Mutating a nanobody against an unannotated Lentimonas protein

The target is an unannotated protein, or possibly one domain of it, from an unclassified Lentimonas: MSSASTYKTTTAPHRRSTPKPKEFTPTAANIQALREALSLSKAAFAREVGVSPASINNWEKKTGTLNIHPDSLKKLKRLYESKEQ

The starting nanobody, numbered sequentially along the chain, is: EVQLLESGGGLVQPGGSLRLSCAASGRISGRLNYGWFRQAPGKGREFVATITSLLGSTYYGDSVKGRFTISRDNSKNTAYLQMNSLRAEDTAVYYCAAAEREGDDIYSPGSYDYWGQGTQVTVSS

Backbone model:
């Protein structure tokens, strides 16, 4: 009698890295880094987030976690997730 | 280098519908931002619609809001323009446009790097 593995772990995706945290924390630094990683101007970034360019300017000047409207935060999170590629 | 090929233009009666397609090919390194513009004889190019690559956000010219719908199929690198409730003033050559980066002024032709040859849409009773 003998048994052979029908498949081996070597055919599965090799996952060395821990998945990047899916949570986006809306701080000035994180917002600026996201905008720059997407290669978007403040105007284009504001449009995708659903706010004015002035709001982006204000957000990037503040300290700590920002109190951002849920609709805009949802779009920030979707943008953050899109840059994974 | 990206090439765009429009299709689906033609003759249609007022109140009718038509669906345009824009197939993108060539060197595409990611998802494209697509736009539709139109040009009637003796006029400049008018913004019709755009869909952004990152979130698929859609924007429309005032004259087509509620009647036209832009969409895309990223697996086919293709954008679509569904045109309903067509009117005589919609008669124009329709151009597909694309950009790899979302521009500051998505309503401006200058924000798009690639252009199709155009497809004629004629709305006539």
């Amino acid at each position: 009698m003998s048994s052979a593995s029908t498949y081996k772990t070597t055919t599965a995706p090799h996952r060395r890295s821990t998945p990047k945290p899916k949570e986006f924390t809306p701080t000035a630094a994180n917002i600026q880094a996201l905008r720059e990683a997407l290669s978007l101007s403040k105007a284009a970034f504001a449009r995708e987030v659903g706010v004015s360019p002035a709001s982006i300017n204000n957000w990037e000047k503040k300290t700590g976690t920002l109190n951002i409207h849920p609709d805009s935060l949802k779009k920030l999170k979707r943008l953050y997730e899109s840059k994974e590629q | 280098e990206v090439q765009l090929l429009e299709s689906g233009g033609g003759l249609v009666q007022p109140g009718g519908s038509l669906r345009l397609s824009c197939a993108a090919s060539g060197r595409i390194s990611g998802r494209l931002n697509y736009g539709w513009f139109r040009q009637a004889p003796g006029k400049g190019r008018e913004f019709v619609a755009t869909i952004t690559s990152l979130l698929g956000s859609t924007y429309y010219g005032d004259s087509v809001k509620g009647r036209f719908t832009i969409s895309r199929d990223n697996s086919k690198n293709t954008a679509y323009l569904q045109m309903n409730s067509l009117r005589a003033e919609d008669t124009a050559v329709y151009y597909c446009a694309a950009a790899e980066r979302e521009g500051d002024d998505i309503y401006s032709p200058g924000s798009y790097d690639y252009w199709g040859q155009g497809t004629q849409v004629t709305v006539s009773s």

Every structure and every effect on binding described here is a computed prediction, not a measurement.

1. G103F, in the nanobody's CDR3, is predicted to destabilize the complex severely. In the starting design, our first incumbent, G103 hydrogen-bonds through its backbone to target R47. Phenylalanine keeps those backbone atoms, yet the mutant finds no reliable binding position, so the contacts leave the loss unexplained.

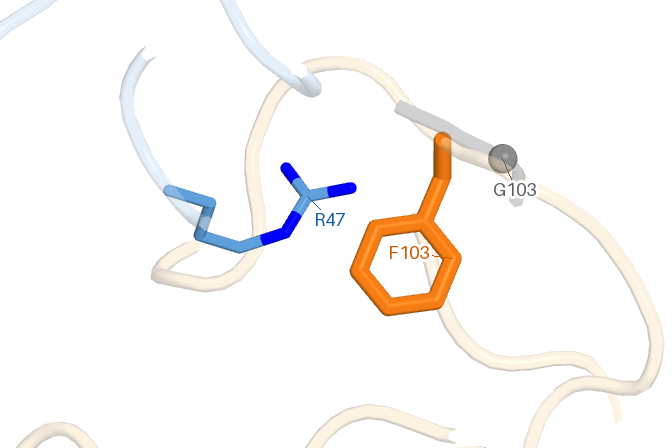
G103F beside target R47, with the old side chain in gray, the new one in orange and the target in blue. In every panel, a dashed line is a polar contact in that particular model; the text follows the consensus of the predictions, so the two can differ.

2. Y59R/E102Q/D104S gives a far poorer predicted binder, with no well-defined complex. In the incumbent, Y59 of CDR2 rests against target R47, E102 forms a salt bridge with it, and D104 hydrogen-bonds to target S41. Removing two acids and adding an arginine may make this surface too positive for R47.

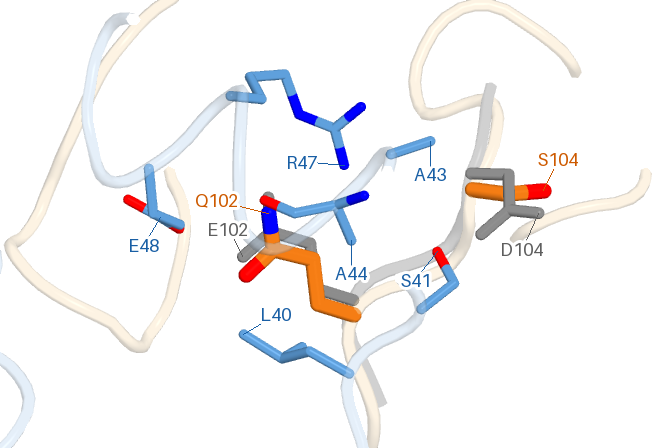
E102Q and D104S, overlaid on the incumbent's pose, near target S41, A44, R47 and E48.

3. G103L is computed to be strongly unfavorable. As with phenylalanine, the mutant cannot be placed with confidence. Both side chains are hydrophobic, which may suit this part of the loop poorly.

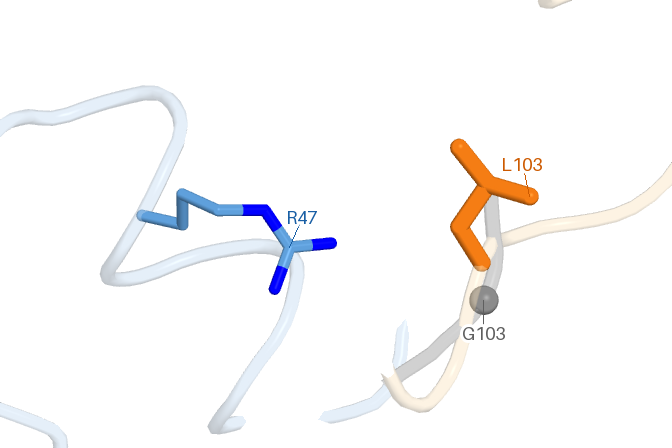
G103L, overlaid on the incumbent's pose, beside target R47.

4. I106Y, also in CDR3, is predicted to destabilize the complex greatly, leaving its geometry uncertain. I106 lies against target R47, whose long side chain offers some nonpolar surface. The larger, flat tyrosine may not fit the same space.

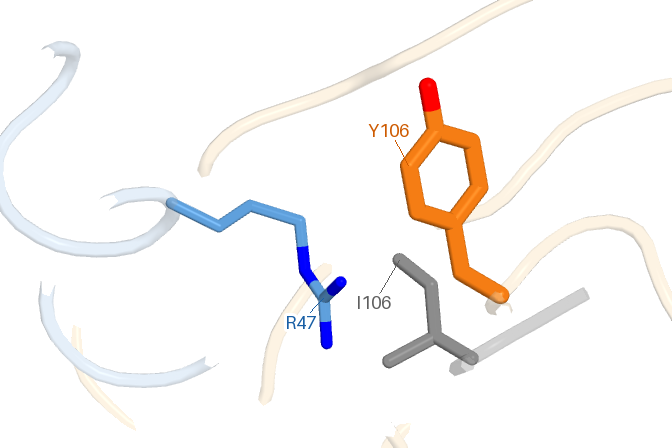
I106Y next to target R47.

5. With Y59R/R101K/D104S, the nanobody is a much poorer predicted binder and has no settled pose. R101 only grazes target S39, so suspicion falls on the mutations shared with design 2. One puts a positive charge beside target R47, and the other shortens the residue that reaches target S41.

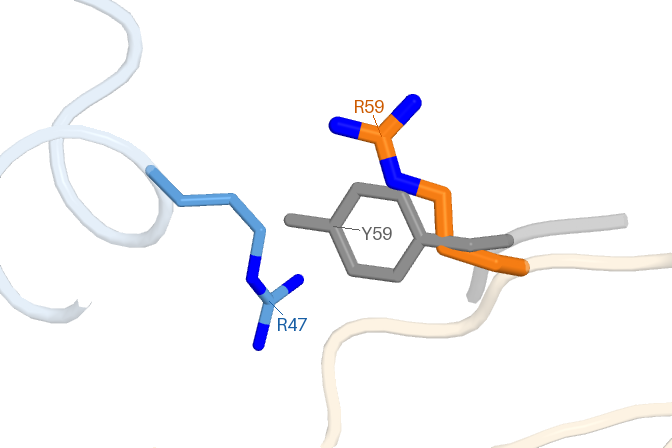
Y59R next to target R47.

6. T52A/G103F/D104G is computed to be highly unfavorable, and no dependable interface emerges. The mutations remove the CDR2 hydroxyl of T52, which hydrogen-bonds to target E48, and the side chain of D104. Since G103F alone is already so damaging, we learn little about the other two.

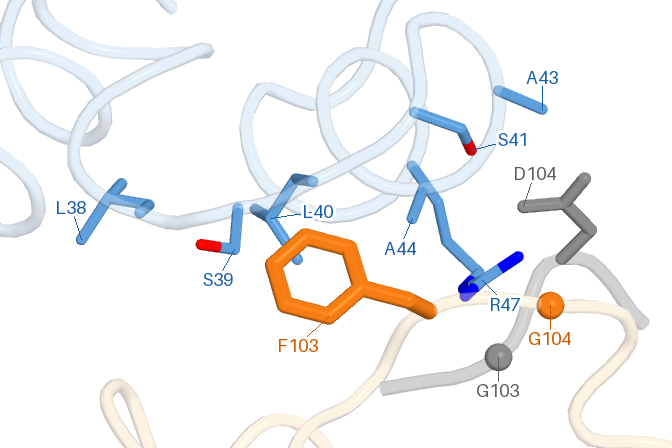
G103F and D104G, overlaid on the incumbent's pose, near target S41, A43, A44 and R47.

7. L54I/L55G/I106L makes a far poorer predicted binder, whose placement is unresolved. In the incumbent's CDR2, L54 nestles among target L38, L40 and L79, while L55 lies against target R78 and L79. Reshaping one leucine and deleting the other's side chain probably spoils this hydrophobic fit, though I106L may contribute.

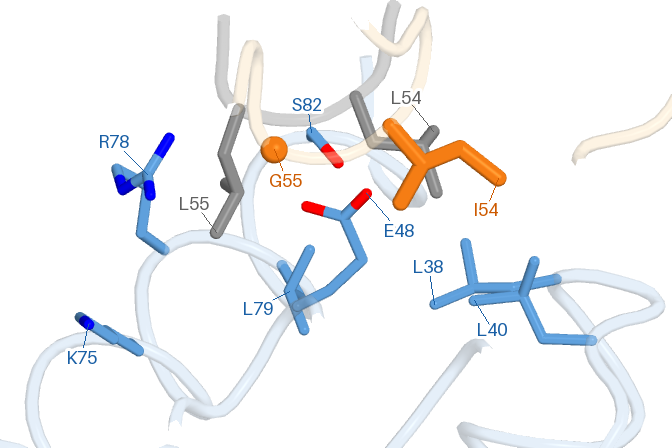
L54I and L55G facing target L38, L40, R78 and L79.

8. D104Y is predicted to destabilize the complex sharply. D104 hydrogen-bonds to target S41 and, through its backbone, to target R47, whereas the mutant has no trustworthy pose. A small, acidic side chain seems to suit this polar spot much better than a bulky ring.

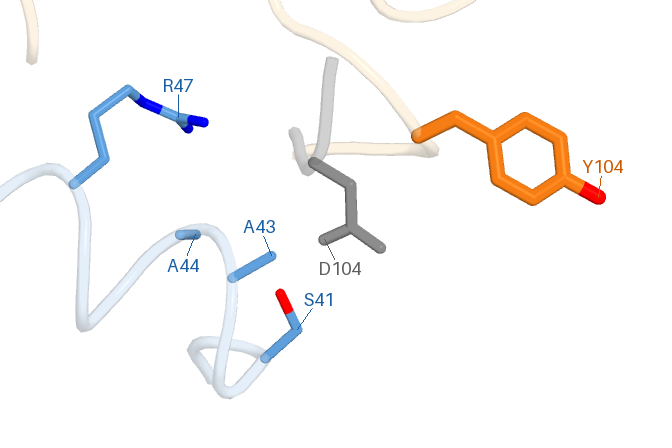
D104Y, overlaid on the incumbent's pose, near target S41, A43, A44 and R47.

9. E100R/R101K/S108D, all in CDR3, is computed to be roughly neutral, and the incumbent stays. Positions 100 and 108 make no lasting contact with the target before or after, and K101 brushes target S39 just as R101 does. The periphery apparently tolerates these changes in charge.

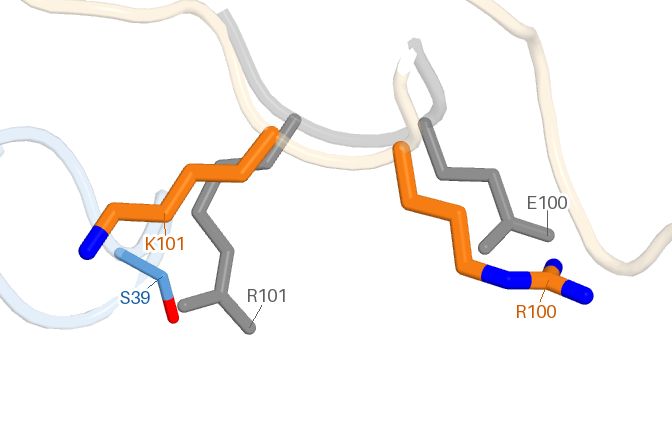
E100R and R101K, shown with target S39.

10. E102Q leaves predicted binding about unchanged and is not kept. E102 lies against target A44 and forms a salt bridge with R47, but also sits close to the like-charged target E48. Glutamine keeps the A44 contact and hydrogen-bonds to both charged residues, so the lost attraction and the relieved repulsion may cancel. This points to the other mutations as the trouble in design 2.

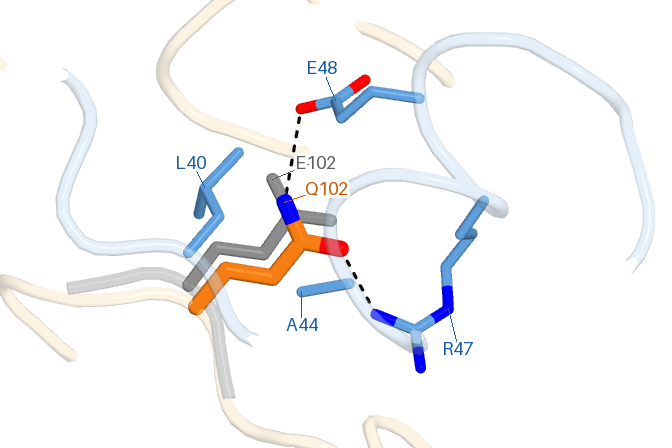
E102Q among target L40, A44, R47 and E48.

11. L54S/L55Q/G103R is computed to be very unfavorable, with no credible docked arrangement. Both CDR2 leucines turn polar, which plausibly costs their hydrophobic contact with the patch around target L79. This design alone cannot separate that effect from G103R.

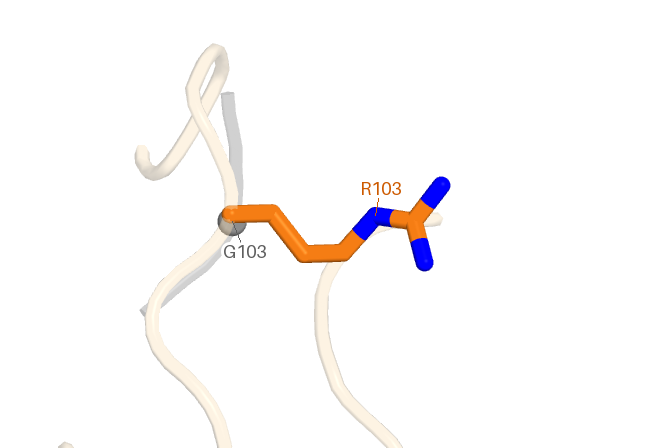
G103R, overlaid on the incumbent's pose, with no target residue near enough to draw.

12. G103R by itself is predicted to stabilize the complex and becomes the incumbent. R103 keeps the backbone hydrogen bond to target R47 and adds no contact, so the interface does not explain the gain. Position 103 evidently has room for a large side chain, and perhaps prefers a polar one that can face solvent. The loss in design 11 now appears to come from replacing the leucines.

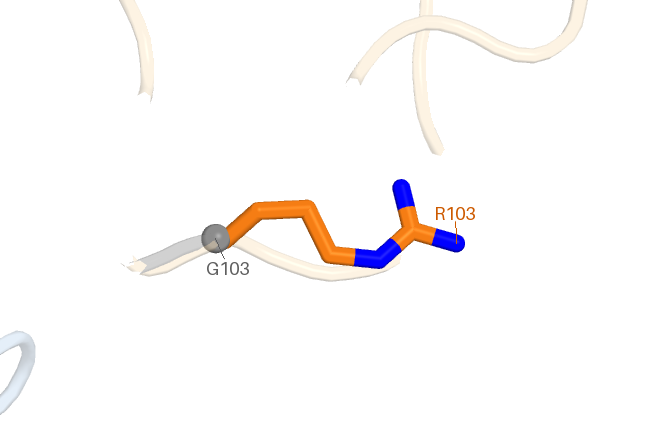
G103R, with no target residue close enough to appear.

13. L55E yields a much poorer predicted binder that lacks a stable pose. L55 packs against target R78 and L79 and makes a backbone hydrogen bond to R78. Glutamate might seem a good partner for that arginine, but it probably sacrifices nonpolar packing and brings a negative charge near target E48.

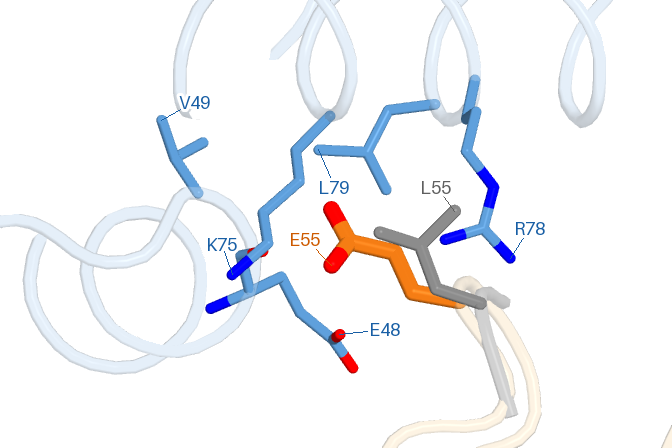
L55E, overlaid on the incumbent's pose, near target E48, K75, R78 and L79.

14. G56D/E100R/G110S is computed to be favorable, and all three mutations join G103R in the new incumbent. Neither position 56 in CDR2 nor positions 100 and 110 in CDR3 touch the target consistently, before or after. Replacing glycines might stiffen the loops, but the contacts offer no explanation and no single mutation can be credited.

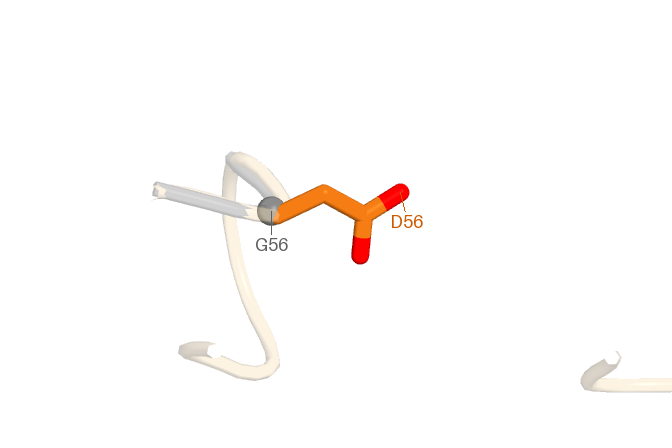
G56D, with no target residue within drawing range.

15. L54N/Y59G/D104E is predicted to destabilize the complex drastically, and the binding mode becomes unclear. The mutations put a polar amide against the target's leucines, remove the ring beside target R47 and lengthen the acid that reaches target S41. Any of these could be responsible.

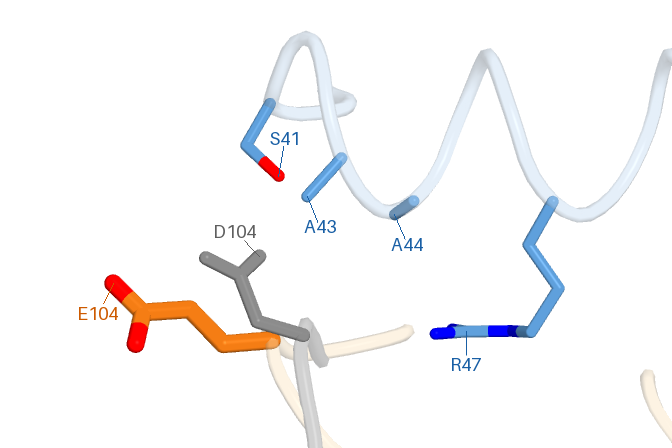
D104E, overlaid on the incumbent's pose, near target S41, A43, A44 and R47.

16. T52L produces a better predicted binder and is carried forward. The hydrogen bond from T52 to target E48 disappears, as does the one from the nanobody's S57, and L52 only skims target R47 and E48. Elsewhere, however, L54 gains packing against target E48, L55 against K75, and E102 against L40. The benefit seems to come from neighbors settling more closely onto the target.

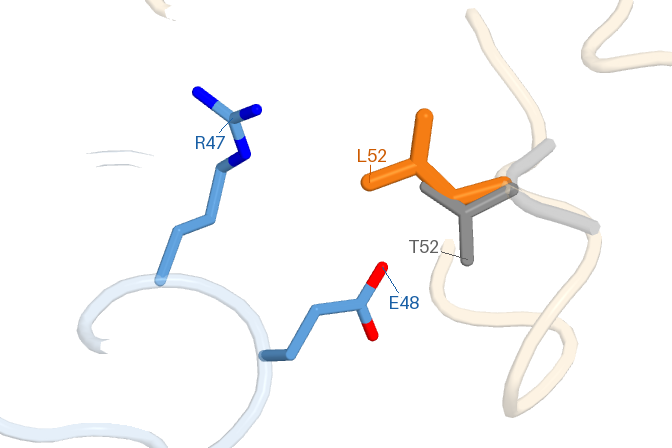
T52L beside target R47 and E48.

17. L55Q is computed to be unfavorable relative to this new incumbent. Q55 still touches target L79 and gains hydrogen bonds to the side chain and backbone of target E48. It gives up the packing on target K75 and R78 and the backbone bond to R78, while L54 loses target L38. The new polar bonds apparently do not repay those losses.

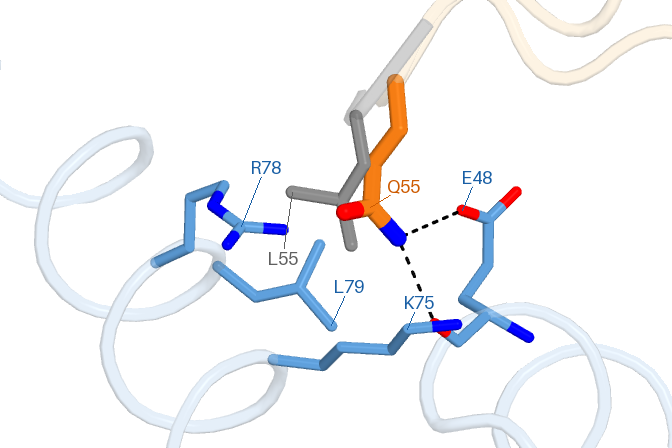
L55Q among target E48, K75, R78 and L79.

18. With L55M/Y59F/D104Q, the design is a far poorer predicted binder and cannot be positioned reliably. Each mutation looks mild, but together they alter the packing on target K75, R78 and L79, remove the hydroxyl from the ring beside R47, and neutralize the acid that contacts S41 and, by now, A43. Their effects cannot be separated.

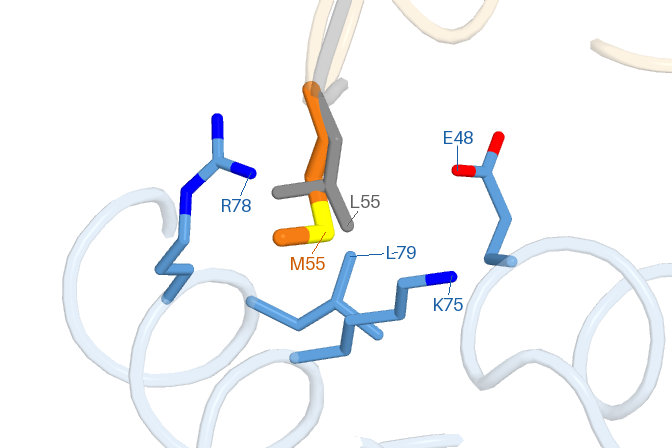
L55M, overlaid on the incumbent's pose, near target E48, K75, R78 and L79.

19. L54P is predicted to destabilize the complex. L54 packs against target L38, E48 and L79, while proline keeps only L79 and picks up target S82. The nanobody's S57 regains its hydrogen bond to E48, but this seems not to compensate for the shorter hydrophobic reach.

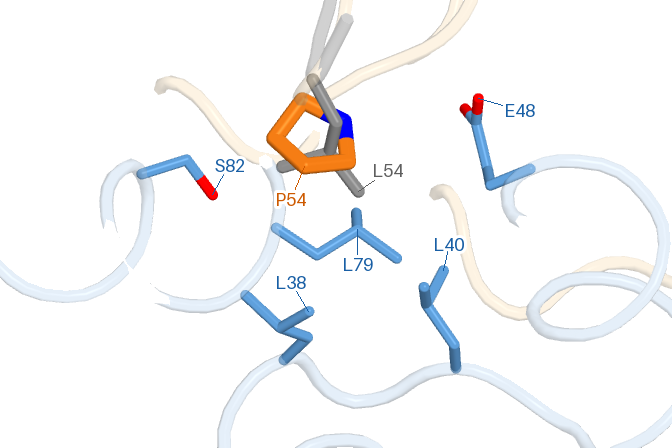
L54P near target L38, L40, E48, L79 and S82.

The best design is number 16, carrying T52L/G56D/E100R/G103R/G110S. It is a far better predicted binder than the start, and its interface is modelled with confidence: EVQLLESGGGLVQPGGSLRLSCAASGRISGRLNYGWFRQAPGKGREFVATILSLLDSTYYGDSVKGRFTISRDNSKNTAYLQMNSLRAEDTAVYYCAAARRERDDIYSPSSYDYWGQGTQVTVSS

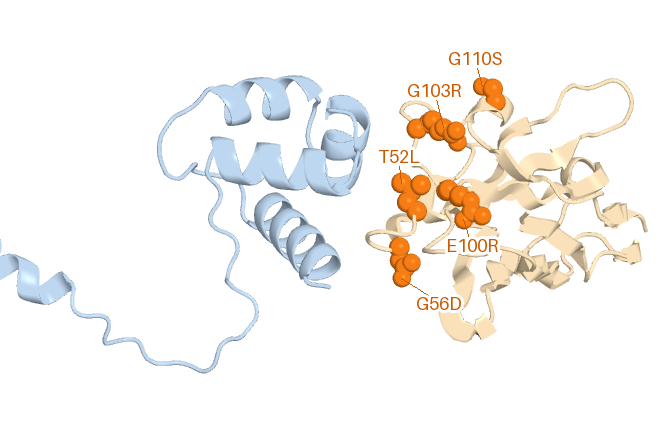
The final complex, with the target in pale blue, the nanobody in pale orange and the mutated side chains as orange spheres.

Against this target, the predictions favor leucines at nanobody positions 54 and 55, covering the largely helical surface formed by target L38, E48, K75, R78 and L79. Every design that replaces either one fares worse. The single mutations argue against proline at 54 and against glutamate or glutamine at 55. Leucine is also preferred to threonine at 52, even at the cost of hydrogen bonds to target E48.

The other anchor is target R47, held by the side chains of nanobody Y59, E102 and I106 and the backbone at 103 and 104. Position 102 accepts glutamate or glutamine. At 104 the predictions favor the short aspartate that reaches target S41, and Y59 is safest left alone, although only combined mutations test it. At 103, arginine is preferred to glycine. Avoid phenylalanine or leucine there, and tyrosine at 104 or 106. The predicted gains all come from mutations that keep these main contacting side chains in place and change the residues around them.